The target is a phage tail protein from Yersinia kristensenii, possibly a single domain of it, and the binder is a helical minibinder of 90 residues. The structures here are computed models, so every effect on binding is a prediction rather than a measurement.

Target sequence: MNYLWSAKNSAFILDVMKSEYEKNGWDFSDARQIEDDIITEFMGEQPAGKIRATGADGLPCWLDTSRHNGY

Starting binder: MKEEKEIEELAKEIKKVFREFLKVGKELAEVEEEGNRIPIDSLIRLYAEEYLELKKEKDKKKIKKFIKRLRKQIKDFEEAKEELEEIKKR

Predicted structure:
């Protein structure tokens, strides 16, 4: 299975399901392939106290929930 | 022959229910504010993976069980959306 990353949605989707998402209201027009090592880390189990977000480079990153305080 | 027709009807039903699931999931995502509430995308993706595998297997019992699970998840999404809408209006 191939996975796509959407920086806009901060989300991973299956490439074969993209059209079904879009038919049902989702916008994944920015979804693209990224390196497998990045997929493995950020699609995997979320580290304690962290959330997945989109970094400044448009790639996945982990943020601390305490740093998410609205700054 | 009759089993093949029943599997075809289940395939139509699972497709219809999964599309409803994607739509309700989008509606819930729109009500949630930014702030990492629930990884709705990850949950939907895991269901999508199972959906694709079930289409390959054509196992009537597994398809029926998945449809039942999926309908419950849709209801849970609808309830979560309603709760968030209530909180935001107060």
């Amino acid at each position: 299975m191939n996975y796509l990353w959407s920086a806009k949605n901060s989300a991973f989707i299956l490439d074969v399901m993209k059209s079904e998402y879009e038919k049902n209201g989702w916008d994944f027009s920015d979804a693209r392939q990224i390196e497998d090592d990045i997929i493995t880390e950020f699609m995997g189990e979320q580290p304690a106290g962290k959330i997945r977000a989109t970094g400044a480079d448009g790639l996945p990153c982990w943020l601390d929930t305490s740093r998410h305080n609205g700054y | 022959m009759k089993e093949e027709k029943e599997i075809e009807e289940l395939a139509k039903e699972i497709k219809k229910v999964f599309r409803e699931f994607l739509k309700v999931g989008k509606e819930l995502a729109e009500v949630e504010e930014e702030g990492n509430r629930i990884p709705i995308d990850s949950l939907i993706r895991l269901y999508a993976e199972e959906y694709l595998e079930l289409k390959k297997e054509k196992d009537k019992k597994k398809i029926k069980k998945f449809i039942k699970r999926l309908r419950k998840q849709i209801k849970d999404f609808e309830e979560a959306k309603e709760e968030l809408e209530e909180i935001k209006k107060r």

The binder meets the target with its first two helices. On helix 1, F18 lies against the target's M17, R19 forms a salt bridge with the target's E20, and L22 and K26 reach the target's W26. On helix 2, D41 pairs with the target's R52, I44 rests on the target's Y21 and W26, and R45 and E49 meet the target's Y3. Each variant mutates the binder and is compared with the incumbent, the best design so far.

Would the binder bind better or worse after L52→M?

Neither: predicted binding is similar, and the starting design stays. On helix 2, leucine touches the target's M1 and M17, while methionine touches V16 and M17, and the binder's E53 picks up M1. One hydrophobic side chain seems able to stand in for the other.

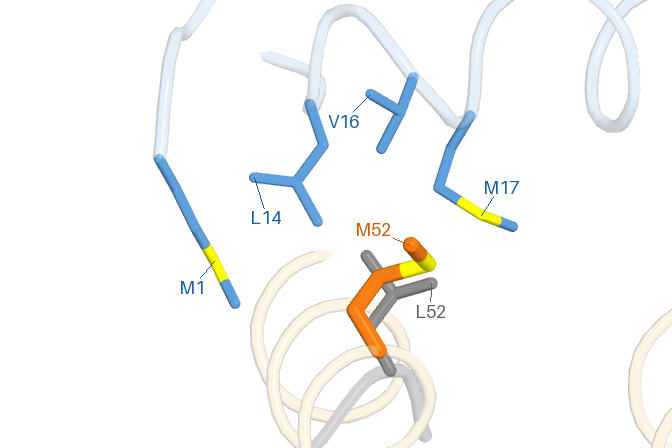
L52→M beside the target's M1, V16 and M17, with the old side chain gray, the new one orange and target residues blue. Dashes in these pictures mark polar contacts in a single prediction; some don't hold up in repeat predictions, and the text doesn't count them.

What does L22→G + R45→Y + E49→N do to complex formation?

It is predicted to be strongly disfavoured, and the variant is dropped. No reliable pose emerges, so only the old contacts can guide us. Glycine removes the side chain lying on the target's E20 and Y21 and tends to weaken helices. The other mutations alter the residues meeting the target's Y3, including E49's hydrogen bond. Any of them could be responsible.

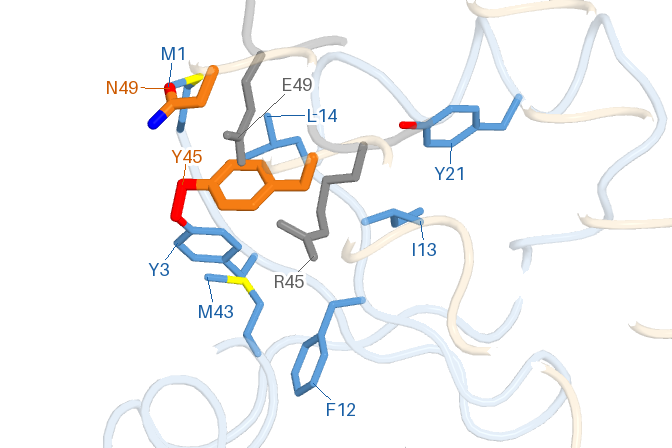
R45→Y and E49→N near the target's Y3, F12 and L14.

Is K23→R + A29→F + R45→N expected to improve, impair or maintain binding?

It is predicted to improve binding, and this variant becomes the incumbent. On helix 1, R23 hydrogen-bonds to the target's N24, which lysine only grazed, and F29 extends to the target's N9 and W26, where alanine hardly reached. N45 gives up arginine's contact with the target's M43 but hydrogen-bonds to Y21 and the F12 backbone, a natural partner for an amide. The credit cannot be divided among the mutations.

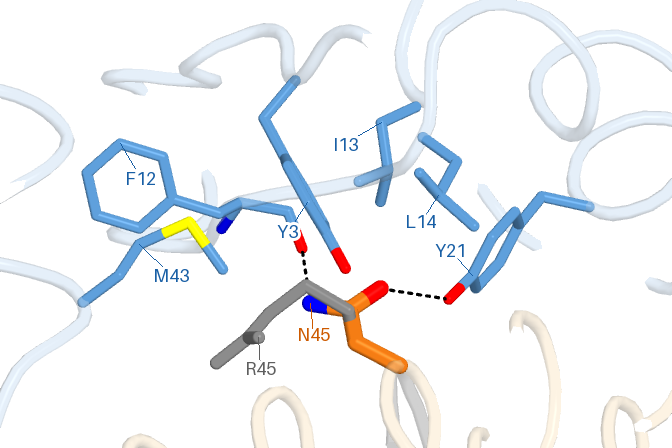
R45→N among the target's Y3, F12, Y21 and M43.

Would binding be better or worse after E34→L + D41→N + S42→R?

Better, by prediction, and all three helix 2 mutations are carried forward. Positions 34 and 42 had no lasting contact; now L34 meets the target's I51 and R42 hydrogen-bonds to the target's G44 backbone. N41 trades the salt bridge with the target's R52 for a hydrogen bond and keeps aspartate's bond to the F12 backbone. The broader interface plausibly explains the gain.

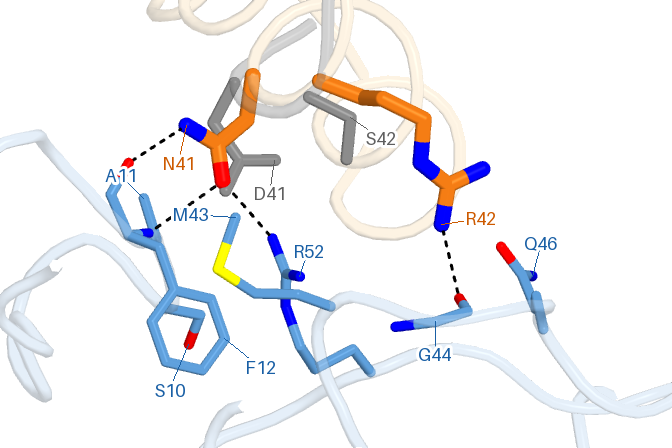
D41→N and S42→R near the target's F12, G44 and R52.

How does A80→R affect complex formation?

It is predicted to leave it essentially unaffected, so the incumbent stands. Position 80 lies on helix 3, where neither side chain engages the target.

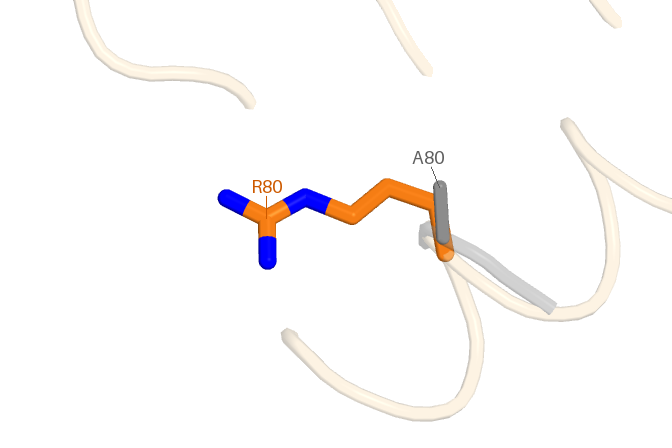
A80→R, with no target residue close enough to be drawn.

Is L22→I + R23→E + I38→V predicted to improve, impair or maintain binding?

It is expected to impair binding and is set aside. I22 preserves leucine's contacts, but E23 loses the hydrogen bond to the target's N24. On helix 2, the smaller V38 still touches the target's R52 but no longer I51. Shorter reach at 23 and 38 may account for the decline.

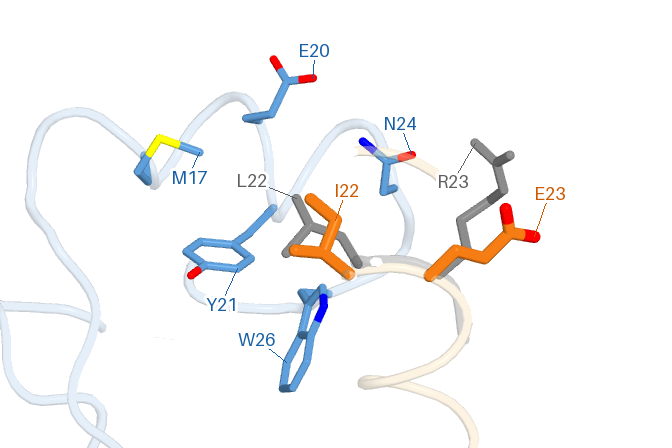
L22→I and R23→E beside the target's E20, Y21, N24 and W26.

Would the binder fare better or worse with N41→V + R42→F + L52→V?

Far worse, the models suggest, and the incumbent remains. Valine's side chain cannot make asparagine's hydrogen bonds to the target's F12 backbone and R52, and F42 loses arginine's bond to the target's G44. V52 also slips off the target's V16. Stripping polar groups from this part of helix 2 probably leaves their partners poorly satisfied.

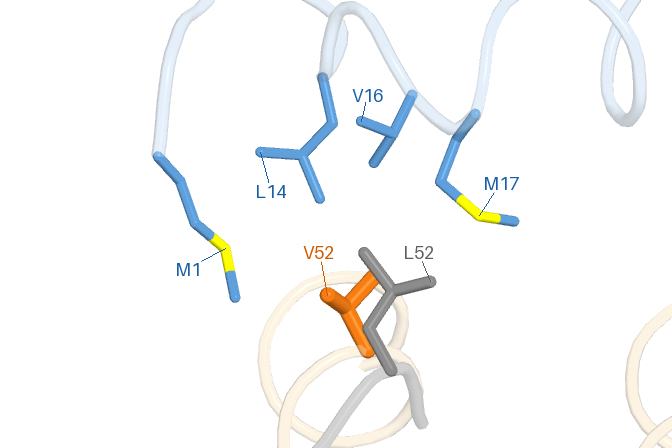
L52→V near the target's M1, V16 and M17.

What happens to complex formation with R19→I + N41→K + E53→A?

It is predicted to be strongly disfavoured, so nothing is kept. I19 forfeits the salt bridge to the target's E20, and A53 leaves the target's M1. K41 bonds to the target's N9 and S10 backbone instead of F12 and R52, perhaps because lysine is long and shares R52's charge. The pose shifts, and the binder's L22 loses its backbone hydrogen bond with the target's W26.

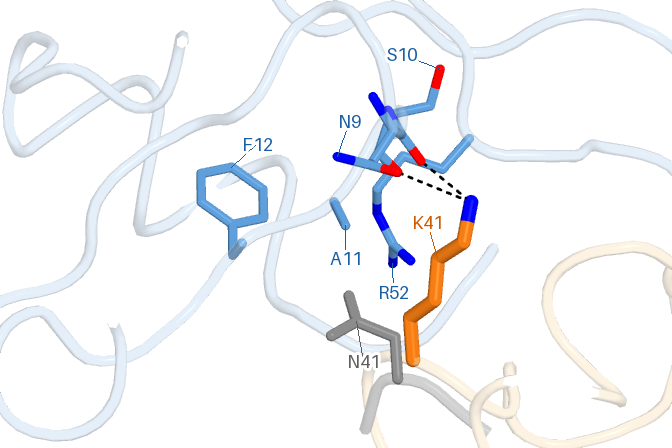
N41→K near the target's N9, S10, F12 and R52.

Should R23→H + A48→L + L52→M be expected to improve, impair or maintain binding?

It is predicted to impair binding severely, and the variant is discarded without a dependable pose. Methionine at 52 was tolerated alone, so suspicion falls on the others. Histidine may not reach the target's N24 as arginine does, and leucine may crowd the target's L14 and M17, which A48 only brushes.

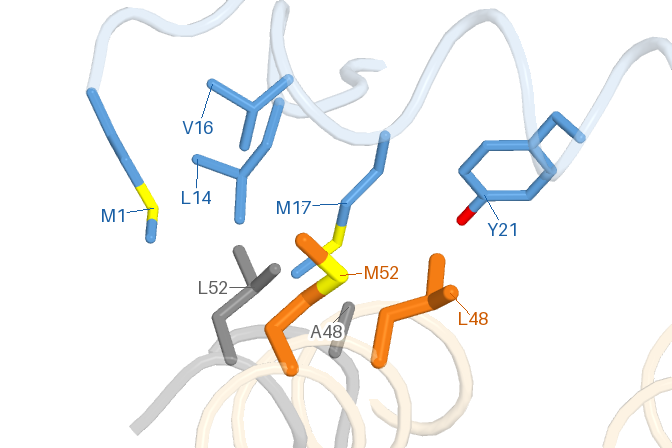
L52→M and A48→L near the target's L14, V16 and M17.

Is binding better or worse after K26→E + N45→V + Y51→R?

Much worse, in the prediction, and the incumbent holds. The complex cannot be modelled with confidence, leaving the cause uncertain. The mutations reverse the charge beside the target's G25 and W26, remove the amide bonded to the target's F12 backbone, and replace an aromatic ring on the target's M17 with a charged group.

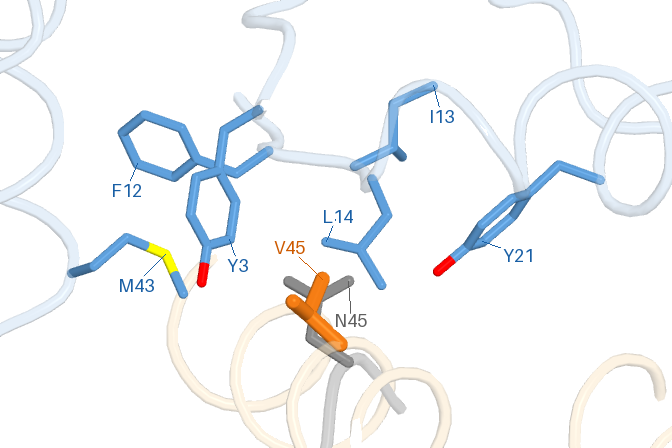
N45→V among the target's Y3, F12 and Y21.

How does complex formation respond to G25→Q + F29→Y + L34→F?

It is predicted to be heavily disfavoured, and the variant is rejected. Q25 gains a hydrogen bond to the target's Y21, and Y29 one to the target's S10 backbone. However, F34 loses the target's I51, while the binder's I38, N41 and I44 lose their hold on the target's I51, R52 and Y21, respectively. The added bulk may unseat helix 2, outweighing the new bonds.

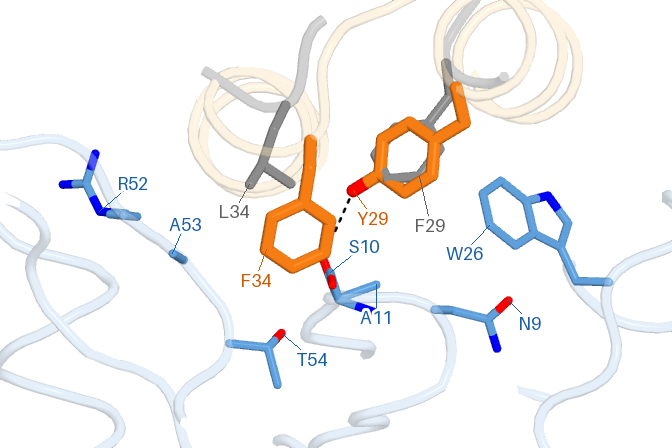
F29→Y and L34→F near the target's S10, W26 and R52.

Is I38→R + N41→E + L52→I predicted to improve binding, impair it or maintain it?

It is expected to maintain binding, leaving the incumbent in place. E41 keeps the bond to the target's F12 backbone and forms a salt bridge with R52. R38 leaves the target's I51 and bonds to the M43 and G44 backbone, but brings positive charge close to R52. I52 matches leucine's contacts. Gains and costs may cancel.

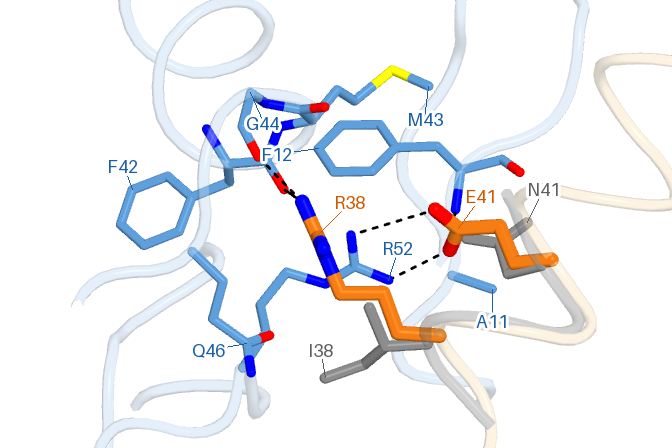
I38→R and N41→E near the target's F12, M43, G44 and R52.

Would the binder bind better or worse after I38→L?

Better, the models indicate, and L38 joins the incumbent. Isoleucine lay against the target's I51 and R52; leucine keeps R52 and exchanges I51 for W62, although the binder's L52 loses the target's V16. Branching farther from the backbone, leucine may fit the tryptophan better, and it also suits helices well. As the only mutation, it earns the credit.

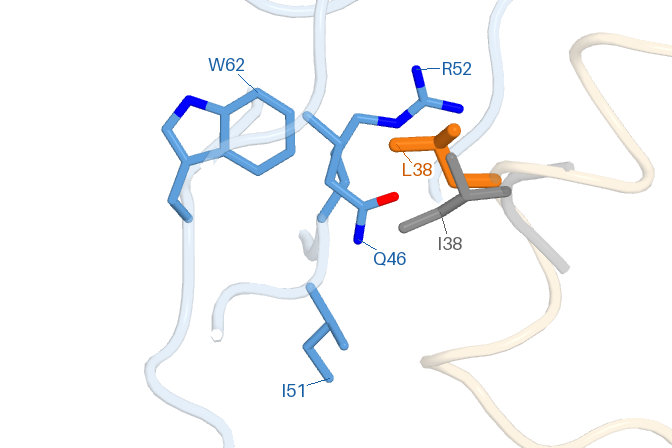
I38→L beside the target's I51, R52 and W62.

What does N36→G + I44→M + E49→Y mean for complex formation?

It is predicted to be strongly disfavoured, and the incumbent is retained. M44 keeps the target's W26 but loses Y21, and Y49 lacks glutamate's hydrogen bond to the target's Y3. N36 had no stable contact, but glycine could loosen helix 2. The pose moves, taking the binder's L38 off the target's R52.

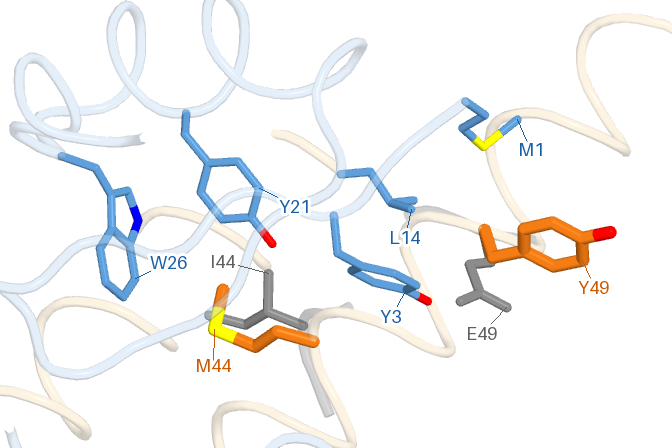
E49→Y and I44→M near the target's Y3, Y21 and W26.

Will F18→Y + N45→L + E53→D improve, impair or maintain predicted binding?

It is expected to impair binding greatly and is not adopted. Y18 still sits on the target's M17, and D53 loses only a faint touch on the target's M1. L45 spreads over the target's Y3, F12, I13 and M43 but cannot bond to the F12 backbone, and the binder's R23 comes away from the target's N24. Extra hydrophobic contact apparently does not repay the lost hydrogen bonds.

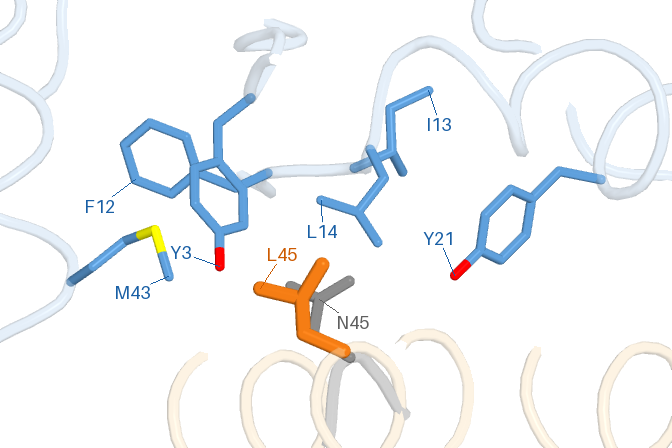
N45→L among the target's Y3, F12, I13 and M43.

Would binding get better or worse with R23→M + L34→K + R37→K?

Worse, by prediction, so the incumbent stays. M23 cannot keep arginine's hydrogen bond to the target's N24. L34, now resting on the target's A53, becomes a lysine that only skims that strand. On helix 2, K37 loses arginine's bond to the target's N9 backbone, suggesting that charge alone is not enough there.

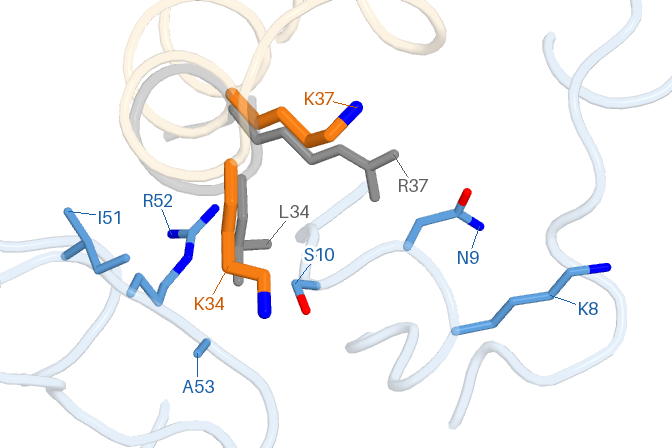
L34→K and R37→K near the target's N9, I51 and A53.

How does L34→M + R37→K affect complex formation when joined by E49→A?

It is predicted to be disfavoured, and the variant is not kept. M34 moves from the target's A53 to S10 and I51. K37 again misses the target's N9 backbone, and A49 still touches the target's M1 but cannot bond to Y3. The missing hydrogen bonds are the likeliest cause.

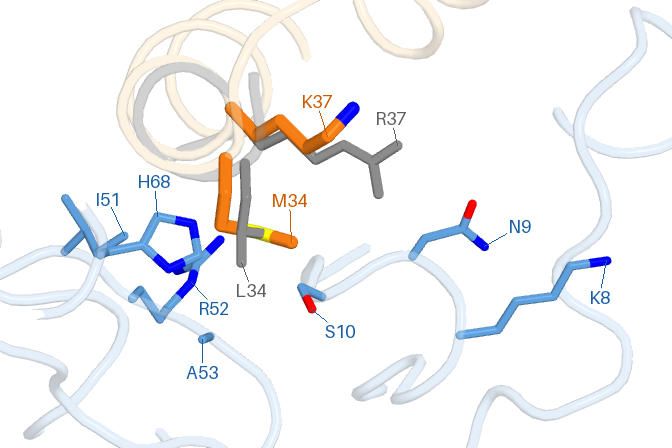
L34→M and R37→K near the target's N9, S10, I51 and A53.

The best design overall carries K23→R + A29→F + E34→L + I38→L + D41→N + S42→R + R45→N. It has a confidently modelled interface and is predicted to bind far better than the start.

Final binder: MKEEKEIEELAKEIKKVFREFLRVGKELFEVEELGNRLPINRLINLYAEEYLELKKEKDKKKIKKFIKRLRKQIKDFEEAKEELEEIKKR

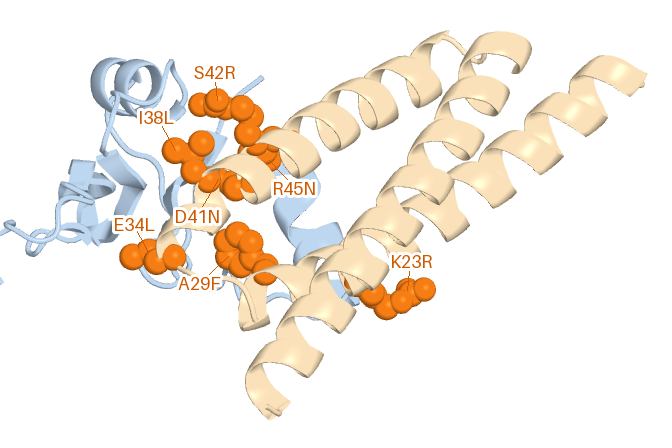
The final complex, with the target pale blue, the binder pale orange and side chains that differ from the start as orange spheres.

What does this target want from a binder?

The predictions favour hydrophobic contact framed by well-placed hydrogen bonds, though most of the evidence comes from combined mutations. The binder's L22, F29 and I44 cover the target's Y21 and W26 region, while F18, Y51 and L52 surround the target's M17, with methionine or isoleucine tolerated at 52. Leucine is favoured at 34 and, most clearly, at 38, against the target's R52 and W62.

Asparagines at 41 and 45 suit the target's exposed F12 backbone, and an acidic residue also appears workable at 41. Arginines at 19, 23, 37 and 42 reach the target's E20, N24, N9 and G44, respectively, and E49 bonds to the target's Y3. The predictions argue against replacing these polar residues with hydrophobic ones, putting lysine at 37 or 41, adding glycines to the contact helices, or adding bulk at 25 and 48.